# A minibinder on a helical face of a PadR-domain protein

The surface covered by this binder was a mostly helical strip of leucine, valine and methionine side chains, bordered by acidic residues. It belongs to the transcription regulator PadR N-terminal domain-containing protein of a Candidatus Bathyarchaeota archaeon. Every structure here was modelled, and every verdict on binding is a prediction from those models, not a measurement.

Target sequence: MASVGAAGNSGVSKMKREFIERIVTSFLDVIVMAHFRDKSFSGYDVLTFVQKQHGLLLSPGTVYSRLYSMEREGLIKLVARRGKKRVYRLTDLGRLMVDVATSMDEIKAFIIKIFEQ

Starting 65-residue binder: MLTPQQQIIVNYARKLFRLGSPRRAKAKYDREGDEVASRLDPSQASLFRAFFDYVFRRALRAEEQ

Backbone model:
């Protein structure tokens, strides 16, 4: 598994990690919706998932701000609240959005082409 | 796993997005969208329209600036 704890601290490895962080941050809404498509989740679940999958420690504020924005846009909805903990699920719109995005091989091909010279 | 109606929506979205132009995709959706929606159950037709309203509102707003 090439996720958390992978790769050394060489200059090339550090550059890859910084680039992956940009991609993860830029696509955070799709990443969250793809992983949690059919299950409930909290901001902590998102932070934990990104750390385990990509070895990245995203700012909690960044994650929570993105989730609030996704809720306002109608992509996720609040299904439970325990004190300050907000638990979400995808709406039908969110599920359709991620189903469309993950079905498009063009996105994968585009990213691969960027790295092929 | 996608239902057959969900697959219709996804396939149509892929077809439009491959045009590579939000304006051309919107024009095609304006011509064909009602026909595609008519093949869907009412709840899926609503979702279909909400999805494209959301996508084109954002894509065309960016182009107008």
């Amino acid at each position: 598994m090439a996720s958390v704890g992978a790769a050394g601290n060489s200059g090339v490895s550090k550059m890859k990690r910084e680039f992956i962080e940009r991609i993860v941050t830029s696509f955070l809404d799709v990443i969250v919706m793809a992983h949690f498509r059919d299950k409930s989740f909290s901001g902590y679940d998102v932070l934990t998932f990104v750390q385990k999958q990509h070895g990245l420690l995203l700012s909690p504020g960044t994650v929570y701000s993105r989730l609030y924005s996704m809720e306002r846009e109608g992509l996720i909805k609040l299904v439970a609240r325990r004190g300050k903990k907000r638990v979400y699920r995808l709406t039908d719109l969110g599920r359709l959005m991620v189903d469309v995005a993950t079905s498009m091989d063009e996105i994968k091909a585009f990213i691969i082409k960027i790295f092929e010279q | 796993m996608l239902t057959p109606q969900q697959q219709i929506i996804v396939n149509y979205a892929r077809k439009l997005f491959r045009l590579g132009s939000p304006r051309r995709a919107k024009a095609k959706y304006d011509r064909e969208g009602d026909e595609v929606a008519s093949r869907l159950d009412p709840s899926q037709a609503s979702l279909f329209r909400a999805f494209f309203d959301y996508v084109f509102r954002r894509a065309l707003r960016a182009e107008e600036q």

The binder laid helices 1 and 3 along the strip, with its F51 resting on target L93, L96, M97 and V100. Each mutant was made from the incumbent, the best design so far, and compared with it.

## Helix 3 and the N-terminal loop

The first mutation was Y54L, in helix 3, where the tyrosine hydrogen-bonded to target E73 and lay against M97. The predicted interaction benefited greatly, and the mutant became the incumbent. The leucine nestled against target E73, L75 and M97, while binder R58 gained a salt bridge to target D29. A compact aliphatic side chain probably let the helix seat better, outweighing the lost hydrogen bond.

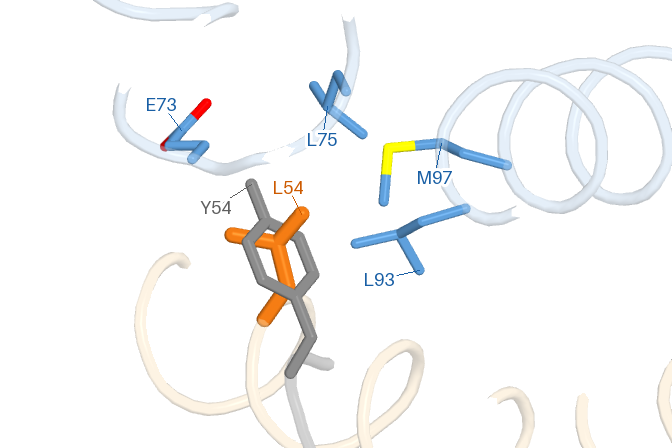
Y54L, with the old side chain in gray, the new one in orange, and target E73, L75, L93 and M97 in blue. Here and below, any dashes link polar atoms that lie close in one sampled model; the discussion ignores those that don't recur across predictions.

L2T changed a leucine in the N-terminal loop that leaned on target D99. This mutant was predicted to bind about as strongly, and the incumbent stayed. The threonine made no lasting contact, so the leucine's had probably been worth little.

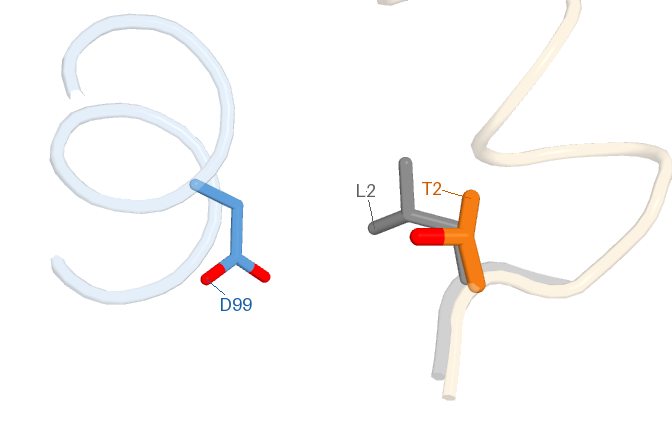
L2T beside target D99.

Back on helix 3, R58L replaced the arginine that formed salt bridges with target D29 and E73. Modelled engagement was severely impaired, and the arginine was kept. The mutant could not be placed reliably on the target, but the likely cause was the loss of a positive partner for those carboxylates.

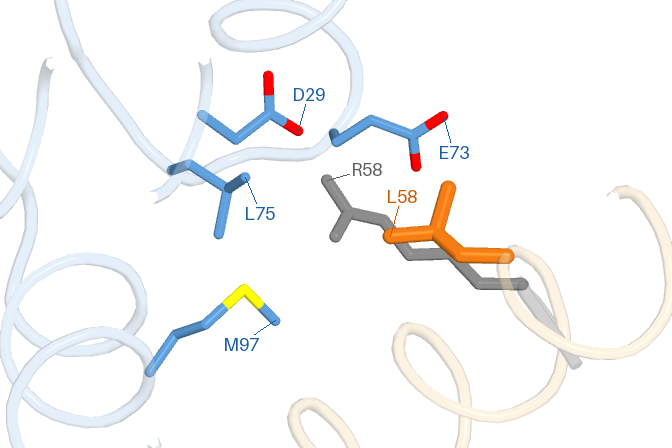
R58L with target D29, E73, L75 and M97.

L54F put a ring where the leucine touched target E73, L75 and M97. The predicted interaction suffered badly. Phenylalanine still reached L75 and M97 but lost E73. Since tyrosine had also fared much worse than leucine, the site seemed poorly shaped for a large, flat ring, with or without a hydroxyl.

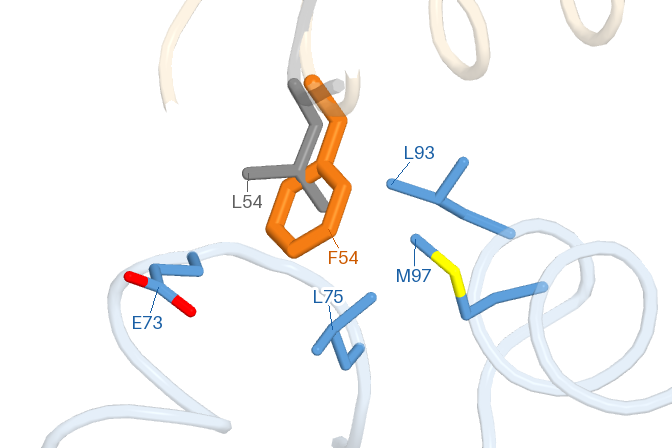
L54F among target E73, L75, L93 and M97.

## Along helix 1

I9Y exchanged an isoleucine that rested on target L96. With this mutation, the binder was expected to bind far less strongly. The tyrosine still touched L96, so the contacts alone did not explain the drop; its bulk or its hydroxyl may have been hard to accommodate.

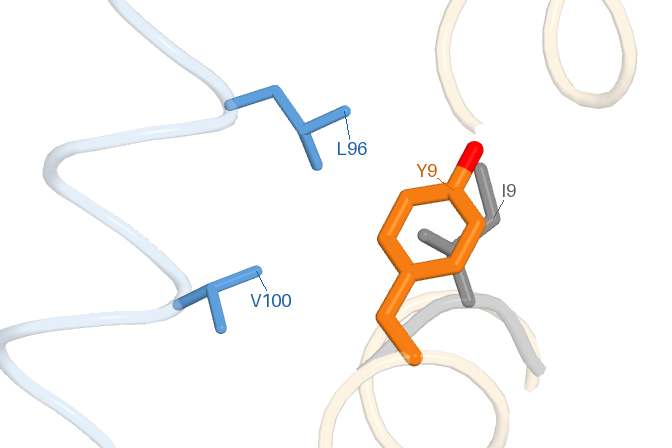
I9Y near target L96 and V100.

R18E reversed the charge of an arginine paired with target E106. Predicted engagement was essentially preserved, and the incumbent stood. The glutamate found no steady partner. The original salt bridge was perhaps exposed to solvent, where such pairs often add little.

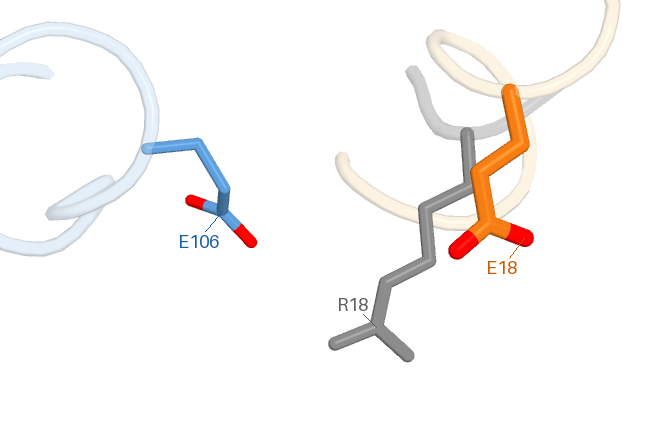
R18E and target E106.

## Around the hydrophobic strip

L60F altered a helix 3 residue that had no persistent contact with the target. The computed interaction benefited, and the mutation was carried forward with Y54L. The phenylalanine made no steady contact either, leaving the gain unexplained, though an indirect effect on the helix was possible.

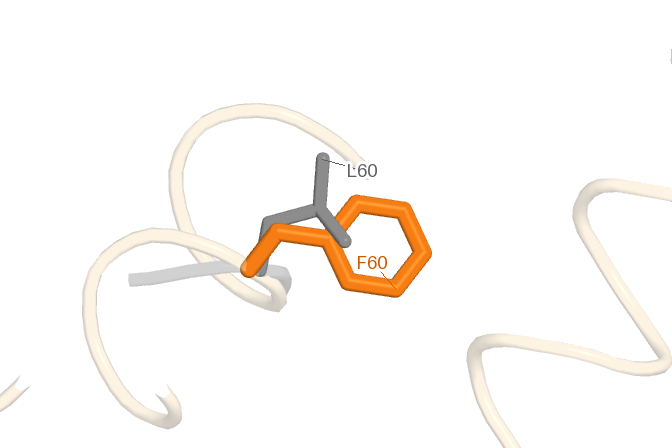
L60F, with no target residue near enough to draw.

In helix 1, R14L replaced an arginine that hydrogen-bonded to the backbone of target S103. The mutant was predicted to bind about as strongly and was not adopted. The leucine lay against target S103 and M104, and binder A13 and F17 picked up contact with target V100. The added packing may simply have offset the lost hydrogen bond.

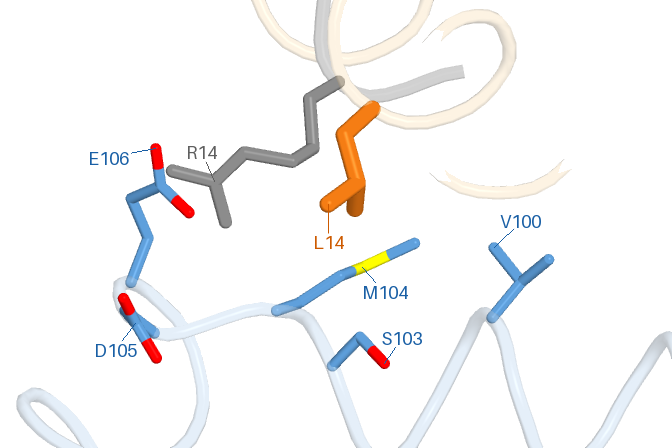
R14L with target V100, S103, M104, D105 and E106.

L47H changed the helix 3 leucine that sat against target D92 and L93. Modelled engagement was sharply impaired. No dependable bound arrangement emerged, so I could only infer that a polar imidazole was a poor substitute for the leucine's nonpolar packing.

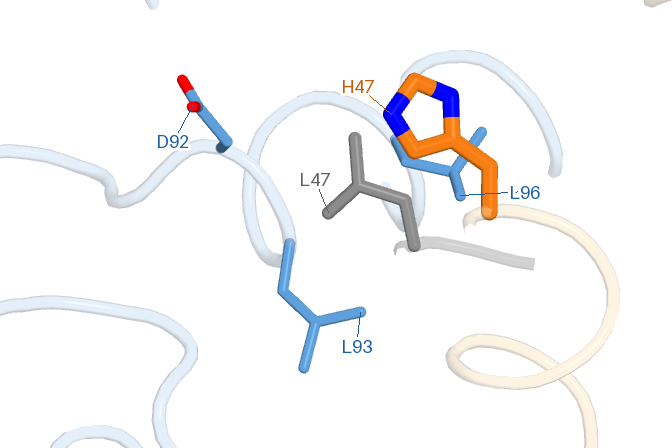
L47H near target D92, L93 and L96.

I9Y came up again, now in the incumbent carrying F60, with the isoleucine still on target L96. The predicted interaction again suffered heavily. The tyrosine kept its contact with L96, and binder R14 gained one with target E106. The repeat strengthened the suspicion that tyrosine fitted this spot poorly.

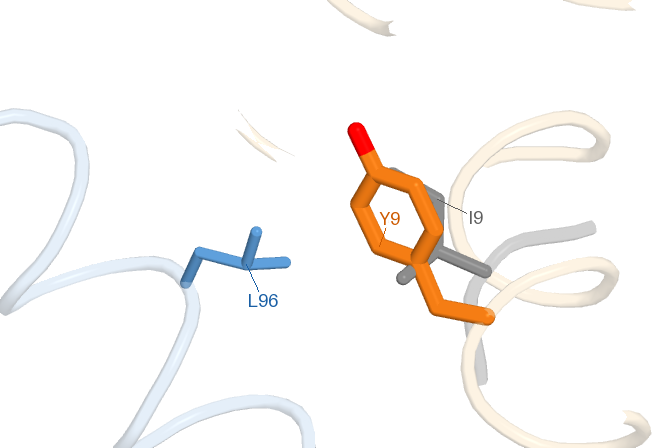
I9Y in the F60 background, beside target L96.

Farther along helix 1, F17N replaced a ring that lay on target M104. This binder was expected to hold the target far less strongly. The asparagine made no stable contact, probably being too short and polar to cover the methionine.

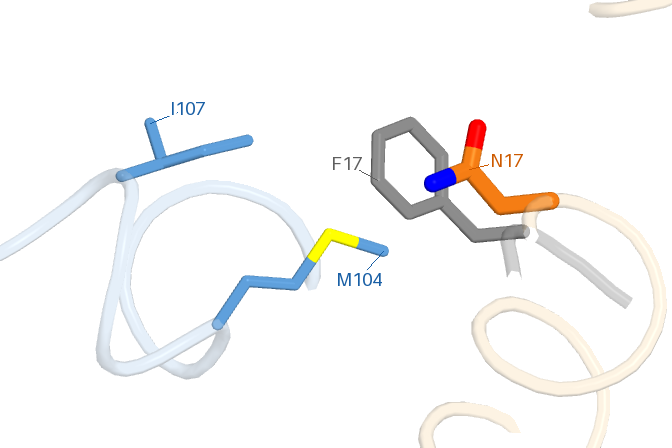
F17N with target M104 and I107.

Near the start of the same helix, Q6R changed a glutamine that only grazed target D99. Predicted engagement was enhanced, and Q6R joined Y54L and L60F in the incumbent. The arginine formed a salt bridge with D99 and lay along target L96. Binder V10 also gained contact with D99, as did binder A13 and F17 with target V100. These gains apparently outweighed the cost of approaching the like charge of target R37.

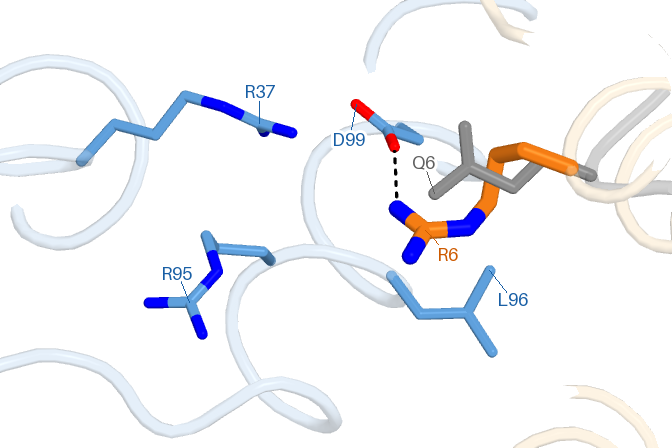
Q6R among target R37, R95, L96 and D99.

## Away from the contact face

F48M changed a helix 3 residue with no steady hold on the target. The computed interaction was essentially unaffected, and the incumbent remained. The methionine also stayed clear of the target. Binder R58 lost its packing against target M97, which suggested that this contact was a minor part of its role.

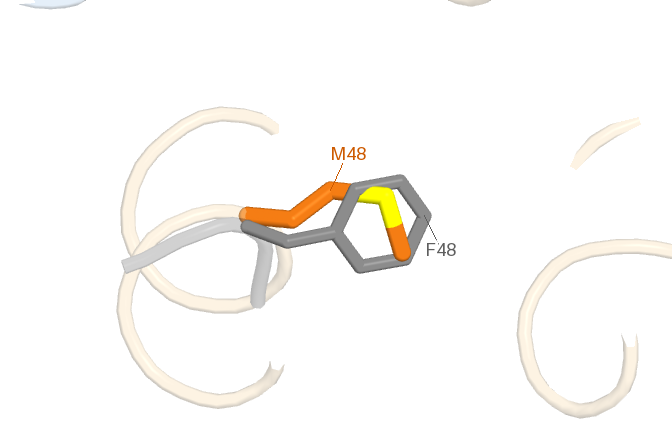
F48M, with no target residue within drawing distance.

K28E reversed a charge on helix 2, where the lysine had no regular target partner. The mutant was predicted to bind about as strongly and was set aside. The glutamate had no partner either, and was presumably too distant for its charge to matter.

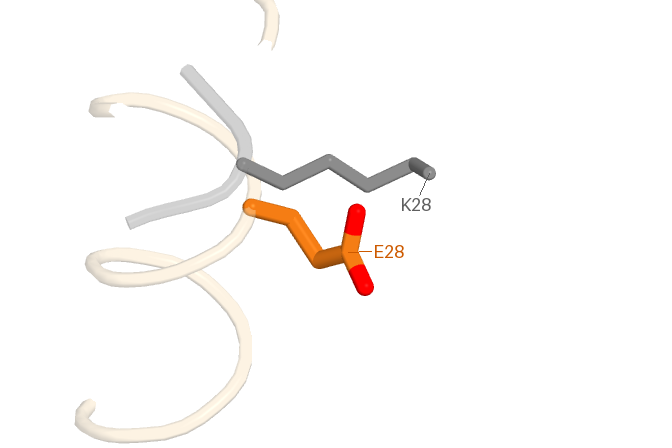
K28E, with no target residue close enough to show.

N11D replaced a helix 1 asparagine that made no sustained contact. Modelled engagement was preserved, with no change of incumbent. The aspartate likewise stayed off the target, probably out of range of its acidic residues.

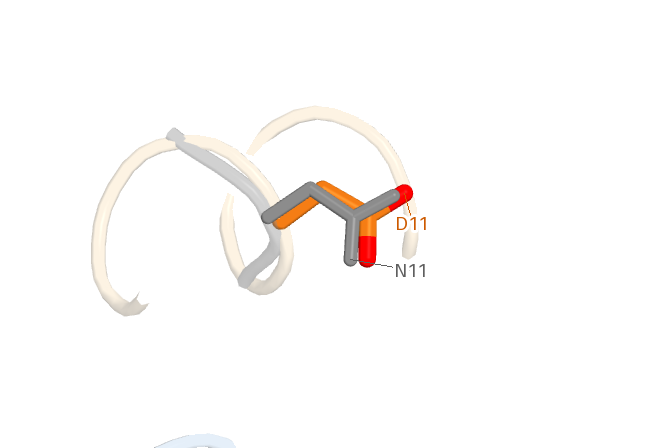
N11D, with no target residue near enough to appear.

## Beside the target's methionines

L54K put a positive charge in place of the leucine that touched target E73, L75 and M97. The predicted interaction suffered greatly. The lysine hydrogen-bonded to the backbone of E73 and touched target L93, but gave up L75 and M97. Binder R58 lost its salt bridge to target D29 and its contact with M97, and binder R61 lost a salt bridge to E73. Despite the acids nearby, this position seemed to need aliphatic packing, which may also have kept the arginines within reach of their partners.

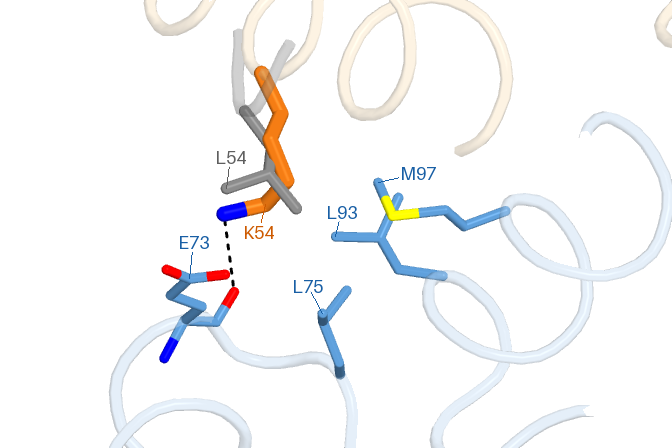
L54K among target E73, L75, L93 and M97.

R14I replaced an arginine that by then only brushed target S103 and M104. This mutant was expected to bind about as strongly and was not kept. The isoleucine settled against both residues, as leucine had, suggesting that extra hydrophobic contact here brought little net benefit.

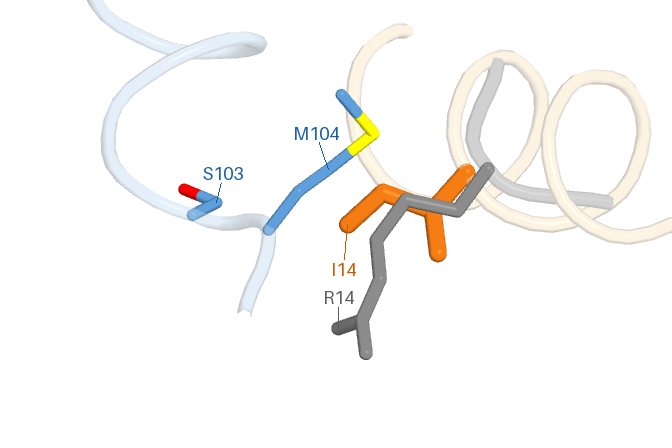
R14I beside target S103 and M104.

## The interface as a whole

The best design carried Q6R, Y54L and L60F. It was predicted to bind far better than the starting design, and its interface was modelled with confidence.

Final sequence: MLTPQRQIIVNYARKLFRLGSPRRAKAKYDREGDEVASRLDPSQASLFRAFFDLVFRRAFRAEEQ

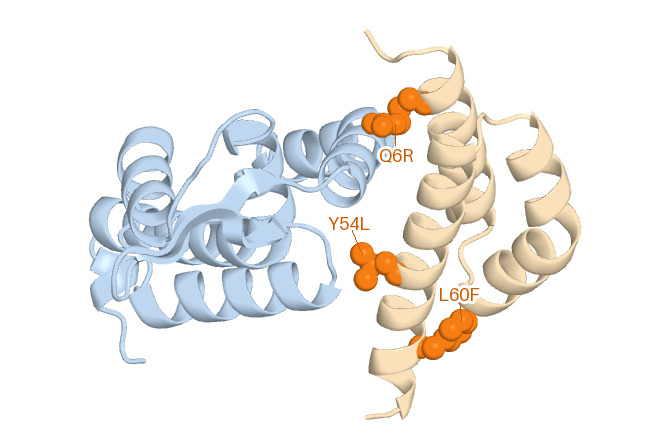
The final complex, with the target in pale blue, the binder in pale orange, and side chains that differ from the start as orange spheres.

The predictions favored a hydrophobic binder face over target L75, L93, L96, M97, V100 and M104. Binder I9, F17, L47 and L54 were its sensitive positions, with aliphatic side chains preferred at 9, 47 and 54 and a large nonpolar one at 17. Binder V10, A13 and F51 shared that face but were never varied.

At the acidic border, the models favored arginine at binder position 58, facing target D29 and E73, and at position 6, facing target D99. Binder R61 also paired with E73, though it went untested. Phenylalanine was preferred at 60 for no visible reason, while positions 2, 11, 14, 18, 28 and 48 tolerated what was tried.

The choices to avoid, by these predictions, were an aromatic ring or lysine at binder position 54, tyrosine at 9, polar replacements at 17 and 47, and loss of the arginine at 58.